Mutating a minibinder against RuvA

The starting design is a 91-residue minibinder that lays its N-terminal loop, first strand and first helix against a largely β-stranded face of its target. That target is RuvA, a subunit of the Holliday junction branch migration complex, from Alphaproteobacteria. Every structure and binding effect described here, however plausible, comes from computation and has not been measured.

Target sequence: MIAQLSGRLVSADLTNLILDVQGVGYLIHATGRTLAQIGQPGDMVTLVTELLVREDSLTLYGFKDTAEQAAFRMLQTVQGVGAKAALSILTTLPADELSQAILAGDKAMVSRADGIGPKLAQRIINELAHKLPASLNTGPAPFDLASAGGLEGCG

Starting binder: EEVRVYLEDYEIKKDGPYLSIEFTLPSADDVSLENIARHALDIYESVREKVPSSKEVSLIVIVNGPRGEMEIVISNGRLRYRVRRLRRRRQ

Co-folded model of the target and the binder:
Amino acid sequence: MIAQLSGRLVSADLTNLILDVQGVGYLIHATGRTLAQIGQPGDMVTLVTELLVREDSLTLYGFKDTAEQAAFRMLQTVQGVGAKAALSILTTLPADELSQAILAGDKAMVSRADGIGPKLAQRIINELAHKLPASLNTGPAPFDLASAGGLEGCG
Amino acid sequence: EEVRVYLEDYEIKKDGPYLSIEFTLPSADDVSLENIARHALDIYESVREKVPSSKEVSLIVIVNGPRGEMEIVISNGRLRYRVRRLRRRRQ
Repeated sequence: MIAQLSGRLVSADLTNLILDVQGVGYLIHATGRTLAQIGQPGDMVTLVTELLVREDSLTLYGFKDTAEQAAFRMLQTVQGVGAKAALSILTTLPADELSQAILAGDKAMVSRADGIGPKLAQRIINELAHKLPASLNTGPAPFDLASAGGLEGCG
Repeated sequence: EEVRVYLEDYEIKKDGPYLSIEFTLPSADDVSLENIARHALDIYESVREKVPSSKEVSLIVIVNGPRGEMEIVISNGRLRYRVRRLRRRRQ
């Protein structure tokens, strides 16, 4: 998996950027938030990346960090939420604010994202609320793994 | 000169257990074939990880070079170079 790319920013617009990695340009789709903060042409940029392989397409997505990537993946587990919808949601709500909206049952906040109507917003909340133990586990794994294994194991 | 290879100029073909992905590069005059091959291997590995092992995956990069059309072919974890067409001088 192409997990991370580092290179020179060639250009960026509202939906994607081009990163020059050792002479090869990669077209990378990203959230509007990440694109707004990406920098200027010529800057060295590092992105967490994910390649989506579909029957008729290969699309490379870039994220400012692993939290944004995890949220992108989590959103796509919801029926009716594809990559474009997930980027739209994360453009509107950073990953931590998305988690807060889901915990609060705040479908109005989720439906602020382009292309996300009330029914889909409610589905997102309903389906991802059941995965909130997984979101709460974005920190240390369950206590028997994280609090015991990570620190105790390395001692 | 910065020649750019974009991940958007490709074709995906399926034929039973075979899956091939073909990229056609607009130019490689300023980018070495070896460098393009390293990028192609990274893409191949990413696709291989996401495609069931029952499928045979090939990644093909068609490159216009100074001597004509070349292919970089990756399949079964092996990388090969093939000449597709030698370029002739034309008016």

Each mutant is made from the best design so far, called the reference, and compared with it. Mutations always name binder residues, and the residues they touch are the target's.

What does Phe23Tyr + His39Val do? Phe23, on the second strand, grazes the target's Leu58. His39, on the helix, rests against Val21, Val24 and Tyr26 and hydrogen-bonds to Tyr26 and the Val21 backbone. The mutant ranks far lower, with no reliable pose. Valine cannot make histidine's side-chain hydrogen bonds, a plausible cost, though the added hydroxyl at 23 may also matter.

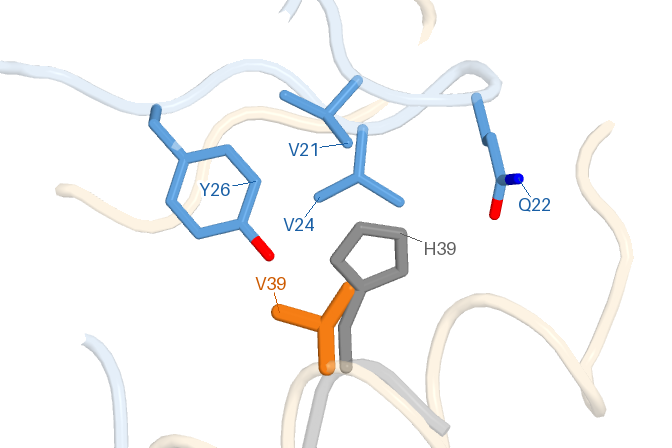
His39Val near the target's Val21, Val24 and Tyr26, with the old side chain gray, the new one orange and target residues blue. In every panel, a dashed line is a polar contact in that particular model; the text counts only contacts that most of the models share.

How does His39Asn + Ile43Val compare? It replaces the same histidine and shortens helix residue Ile43, which lies against the target's Ile2. Predicted affinity falls, and the binder's placement is uncertain. Asparagine can hydrogen-bond but has no ring, and valine has less reach, so both may loosen the helix's fit.

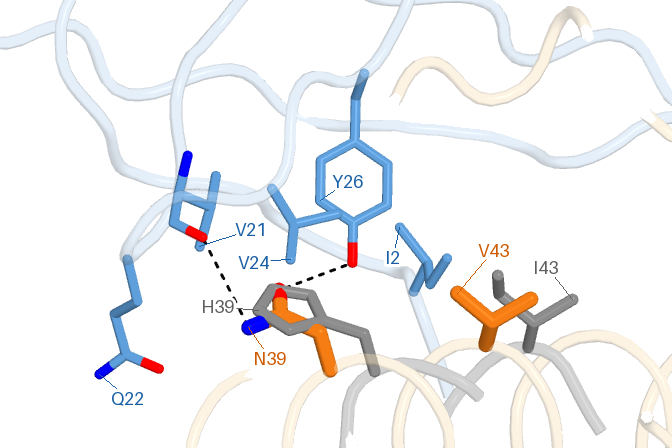
His39Asn + Ile43Val with the target's Ile2, Val21, Val24 and Tyr26.

What about Tyr6Leu + Ser46Thr? Tyr6, in the loop, touches the target's Ile18, and Ser46, on the helix, hydrogen-bonds to the Ile2 backbone. Computed binding goes up, and this mutant becomes the reference. Leu6 packs against Val24 and Tyr26 and pairs its backbone with Gly25, while Thr46 meets Leu51. The binder's Val5 leaves Val24, its Glu49 leaves Met1, and its Glu2 moves away from the like-charged Asp20. The loop seems to settle into a better register, though neither mutation can be credited alone.

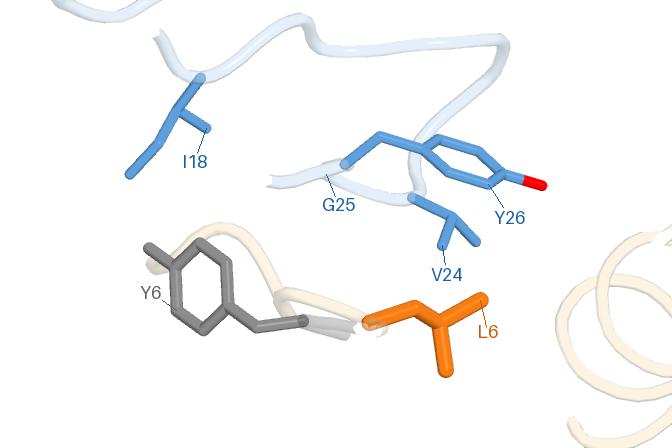
Tyr6Leu with the target's Ile18, Val24, Gly25 and Tyr26.

What happens with Val3Ala + Leu7Gly? In the loop, Val3 only brushes the target's Asp20, Val24 and Gly25, while Leu7 sits against Leu51, Leu58 and Leu60. Predicted affinity falls sharply, and no dependable pose emerges. Glycine is the likelier cause, since it leaves that leucine cluster uncovered and makes the loop more flexible.

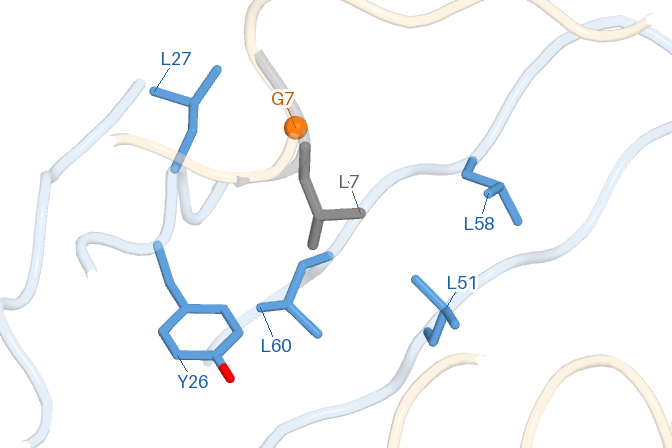
Leu7Gly with the target's Leu51, Leu58 and Leu60.

Where does Tyr10His + Ile36Ala rank? Tyr10, on the first strand, lies on the target's Ser57 and Leu58 and hydrogen-bonds to the Leu58 backbone. Ile36, on the helix, just reaches Val24. The mutant ranks much lower and cannot be placed with confidence. A smaller, more polar ring may cover Leu58 poorly, and alanine may weaken the binder's own packing.

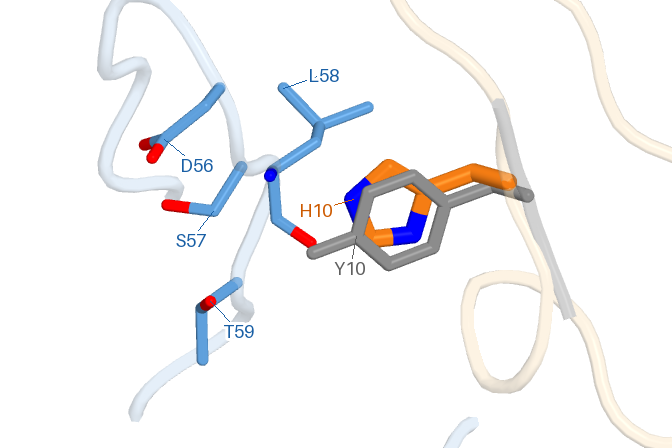
Tyr10His with the target's Asp56, Ser57, Leu58 and Thr59.

What comes of Val5Phe + His39Tyr? Val5 now nestles against the target's Ile18, Gly25 and Leu27, and His39 keeps its bonds to Val21 and Tyr26. Computed binding goes down steeply, leaving no trustworthy pose. Both replacements are bulkier and could crowd close-fitting sites.

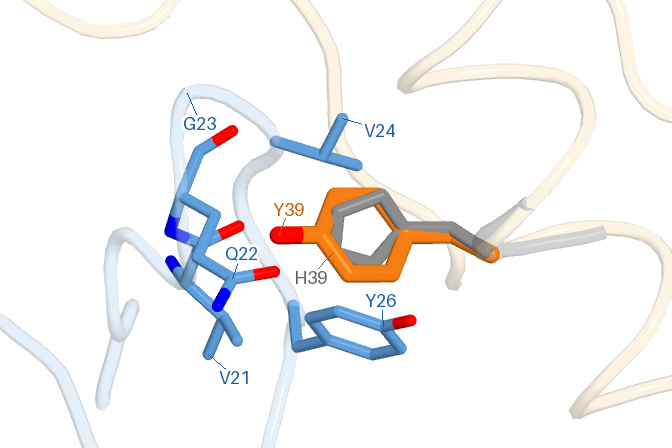
His39Tyr laid onto the reference's pose, with the target's Val21, Val24 and Tyr26.

How does Val3Ala + Ile43Leu fare? Val3 has only its glancing contacts, and Ile43 now skims the target's Tyr26 and Leu58. This mutant ranks higher and takes over as the reference. Ala3 makes no lasting contact, but Leu43 packs against Ile2. The binder's Arg4 gains a hydrogen bond to the Gly23 backbone, while its Lys14 loses a salt bridge to Asp56. Leucine's shape may suit this spot better, though the two effects are not separated. Alanine's acceptance here also strengthens the case against the earlier Leu7Gly.

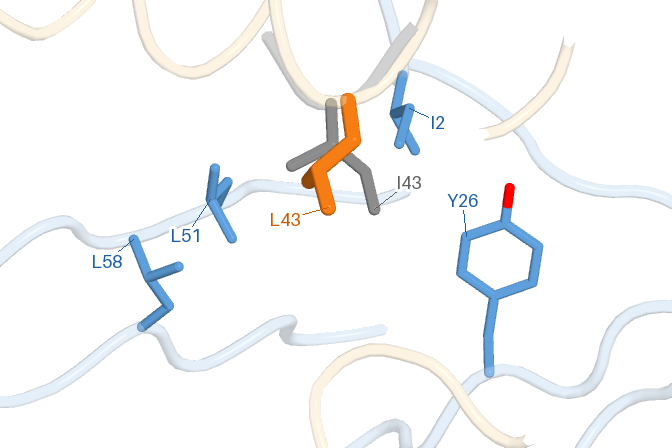
Ile43Leu with the target's Ile2, Tyr26, Leu51 and Leu58.

What follows from Leu7Glu + Leu43Ser? Leu7 covers the target's three clustered leucines, and Leu43 touches Ile2. Predicted affinity falls a long way, and the pose is unresolved. A charge and a small hydroxyl probably make poor partners for these hydrophobic surfaces.

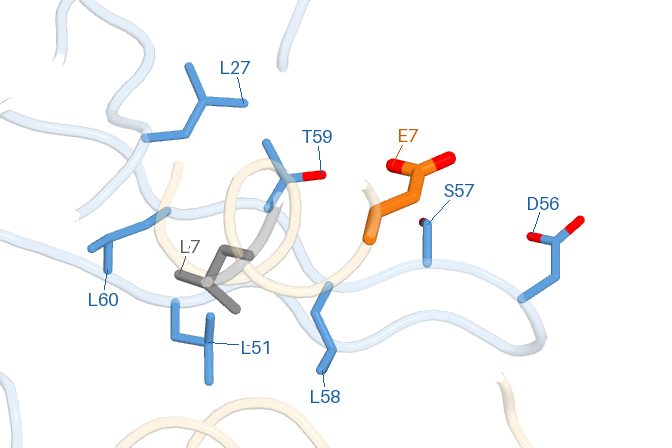
Leu7Glu laid onto the reference's pose, with the target's Leu51, Leu58 and Leu60.

And Glu2Tyr + Lys14Arg? Glu2, in the loop, has no stable partner, while Lys14, on the first strand, forms a salt bridge with the target's Glu55. Computed binding goes up, and both mutations are carried forward. Tyr2 lies across Val10, Ile18, Asp20 and Gly25, hydrogen-bonding to Asp20 and the Gly25 backbone. Arg14 keeps the salt bridge, packs against Glu55 and bonds to the backbones of Arg54 and Glu55. Both may contribute, the ring by covering more surface and the guanidinium by offering more hydrogen-bond donors.

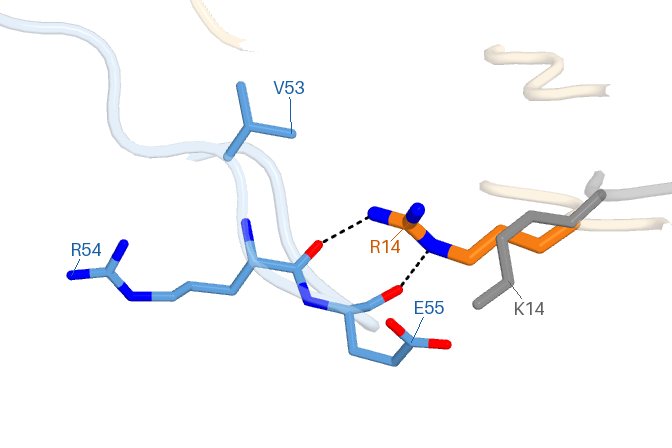
Lys14Arg with the target's Val53, Arg54 and Glu55.

What is the effect of Thr24Ile + Val31Ile? Thr24, on the second strand, makes no regular target contact, and Val31, in a loop, grazes the target's Gly23. The ranking is essentially unchanged, so the reference stays. Ile24 remains out of contact, and Ile31 rests more fully on Gly23, which apparently adds little.

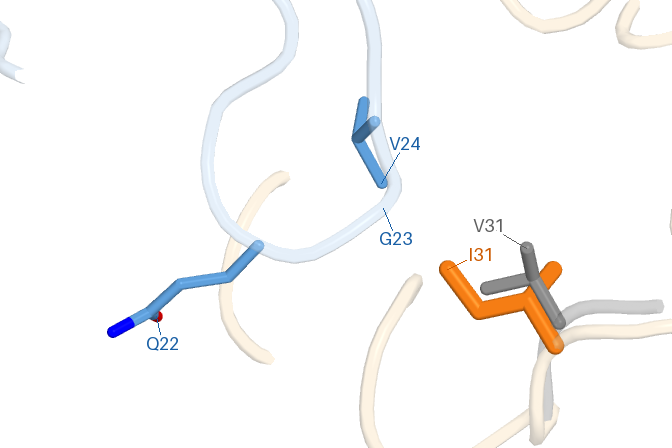
Val31Ile with the target's Gln22, Gly23 and Val24.

How about Ile12Thr + Arg14Ile? Ile12, on the first strand, leans on the target's Asp56 and Ser57, and Arg14 holds Arg54 and Glu55. The mutant ranks lower. Thr12 only brushes the target, and Ile14 touches Glu55 without a salt bridge or hydrogen bonds. Those losses seem to outweigh a new bond from the binder's Tyr2 to the Gly23 backbone.

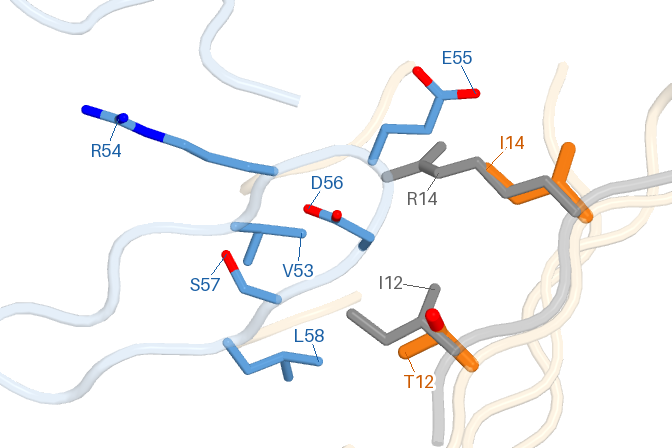
Ile12Thr + Arg14Ile with the target's Arg54, Glu55, Asp56 and Ser57.

What does Arg4Ile + Val31Ile bring? Arg4 hydrogen-bonds to the target's Gly23 backbone and pairs its own backbone with Gly25, while Val31 skims Gly23. Predicted affinity falls. Ile4 retains only the backbone pairing, Ile31 still makes scant contact, and the binder's Val5 slips off Tyr26. Since Val31Ile was tolerated before, losing arginine is the more probable cause.

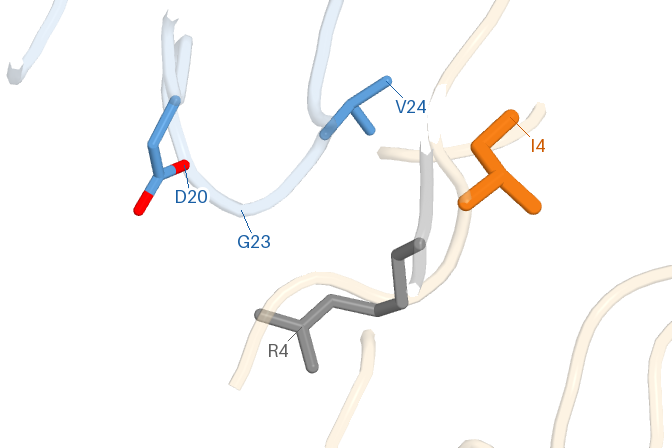
Arg4Ile with the target's Asp20, Gly23 and Val24.

Where does Val5Leu + Val31Ile land? Val5 fits against the target's Ile18, Gly25, Tyr26 and Leu27, and Val31 is at the edge of Gly23. Computed binding goes down. Ile31 packs against Gly23, but Leu5 trades valine's partners for Val24, and the binder's Leu6 loses its backbone bond to Leu27. As with phenylalanine, a larger side chain at 5 may not fit.

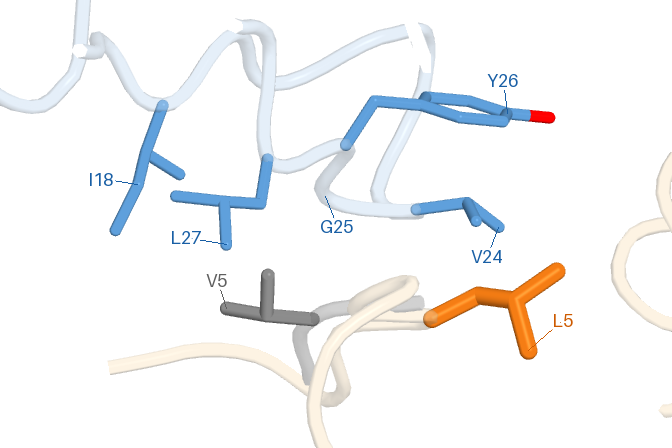
Val5Leu with the target's Ile18, Val24, Gly25, Tyr26 and Leu27.

What happens with Ile12Val + Leu43Ile? Ile12 spans the target's Asp56 and Ser57, and Leu43 meets Ile2. This pair ranks lower. Val12 keeps only Asp56. Ile43 still touches Ile2, but the binder's Thr46 stops packing there, while its Lys50 gains packing and a hydrogen bond with Leu51. Shorter reach at 12 may matter, but these mixed changes give no clear explanation.

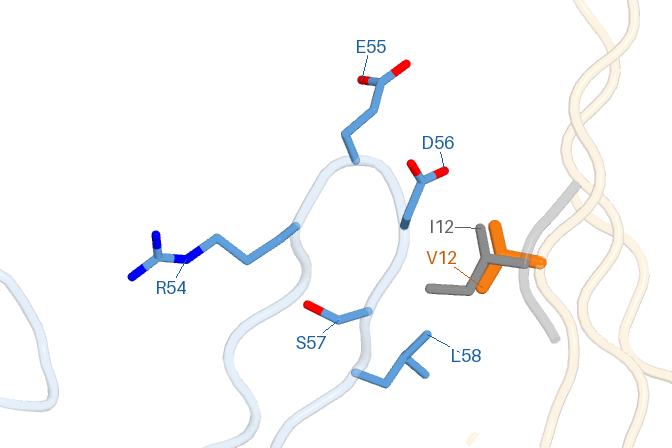
Ile12Val with the target's Asp56, Ser57 and Leu58.

What about Tyr2Glu + Glu8Pro? Tyr2 covers the patch around the target's Val10, Ile18 and Asp20, and Glu8, in the loop, touches Leu27. Predicted affinity falls heavily. Glu2 finds no stable partner, although Pro8 still touches Leu27. Within the binder's loop, Val5 loses Tyr26, Leu6 loses its bond to Leu27, and Leu7 loses Leu51. The missing ring probably costs packing, and proline may distort the loop as well.

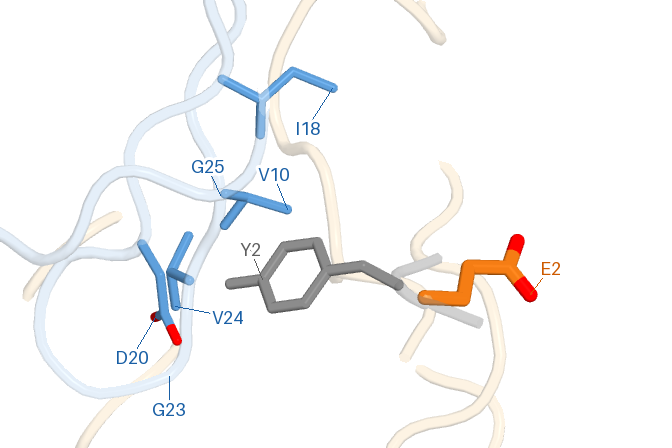
Tyr2Glu with the target's Val10, Ile18, Asp20 and Gly25.

How does Tyr10Glu + Val47Ala do? Tyr10 lies on the target's Ser57 and Leu58, and Val47, on the helix, lightly touches Leu51 and Leu58. The mutant ranks far lower, without a credible pose. Both changes remove nonpolar bulk near Leu58, and glutamate may be further disfavored by the nearby acidic Glu55 and Asp56.

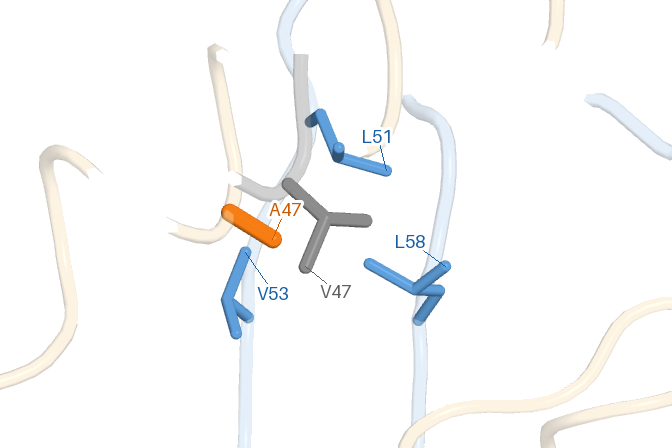
Val47Ala with the target's Leu51, Val53 and Leu58.

What comes of Arg4Val + Tyr10Met? Arg4 bonds to the target's Gly23 and Gly25, and Tyr10 to Leu58 while also touching Ser57. Computed binding goes down. Val4 keeps only the Gly25 pairing, and Met10 only the packing on Leu58. The binder's Leu43 picks up Leu51, but its Leu7 loses that contact and its Val5 loses Tyr26. The lost hydrogen bonds are a likely cost.

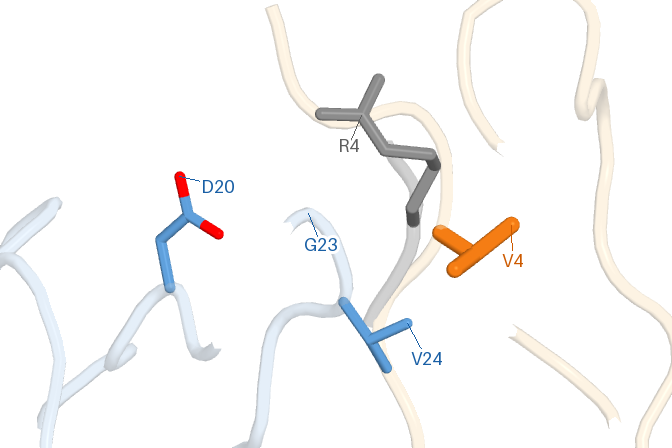
Arg4Val with the target's Asp20, Gly23 and Val24.

The best design overall is the reference carrying Glu2Tyr + Val3Ala + Tyr6Leu + Lys14Arg + Ile43Leu + Ser46Thr. It ranks far higher than the start, and its interface is predicted with confidence.

Final binder: EYARVLLEDYEIKRDGPYLSIEFTLPSADDVSLENIARHALDLYETVREKVPSSKEVSLIVIVNGPRGEMEIVISNGRLRYRVRRLRRRRQ

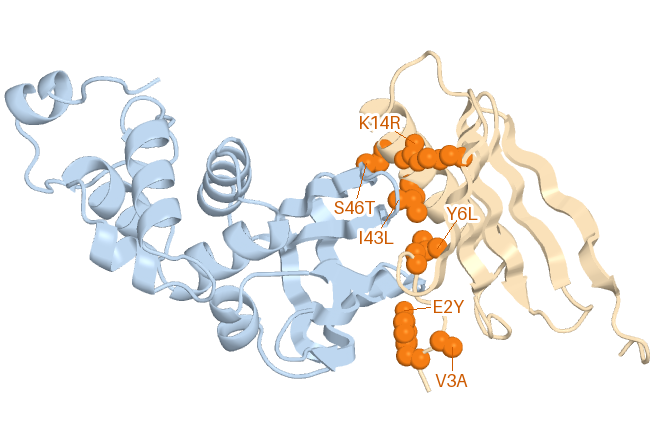
The whole final complex, with the target pale blue, the binder pale orange and side chains that differ from the start as orange spheres.

So what does this target want from a binder? With mutations tested only in pairs, single-position preferences are inferences. The predictions favor a loop whose residues 4 and 6 pair with the backbone of the target's Gly25 and Leu27. Along it, they favor tyrosine at 2 beside Ile18 and Asp20, arginine at 4 reaching Gly23, compact valine at 5, leucine at 6 on Val24 and Tyr26, and leucine at 7 on the leucine cluster. On the strand, they favor tyrosine at 10 against Leu58, isoleucine at 12, and arginine at 14 facing Glu55. On the helix, they favor histidine at 39 bonding to Val21 and Tyr26, with leucine at 43 and threonine at 46 near Ile2. They disfavor extra bulk at 5, glutamate at 2, 7 or 10, shrinking the hydrophobic contacts at 7, 12 and 43, and giving up the hydrogen bonds at 4, 10, 14 and 39.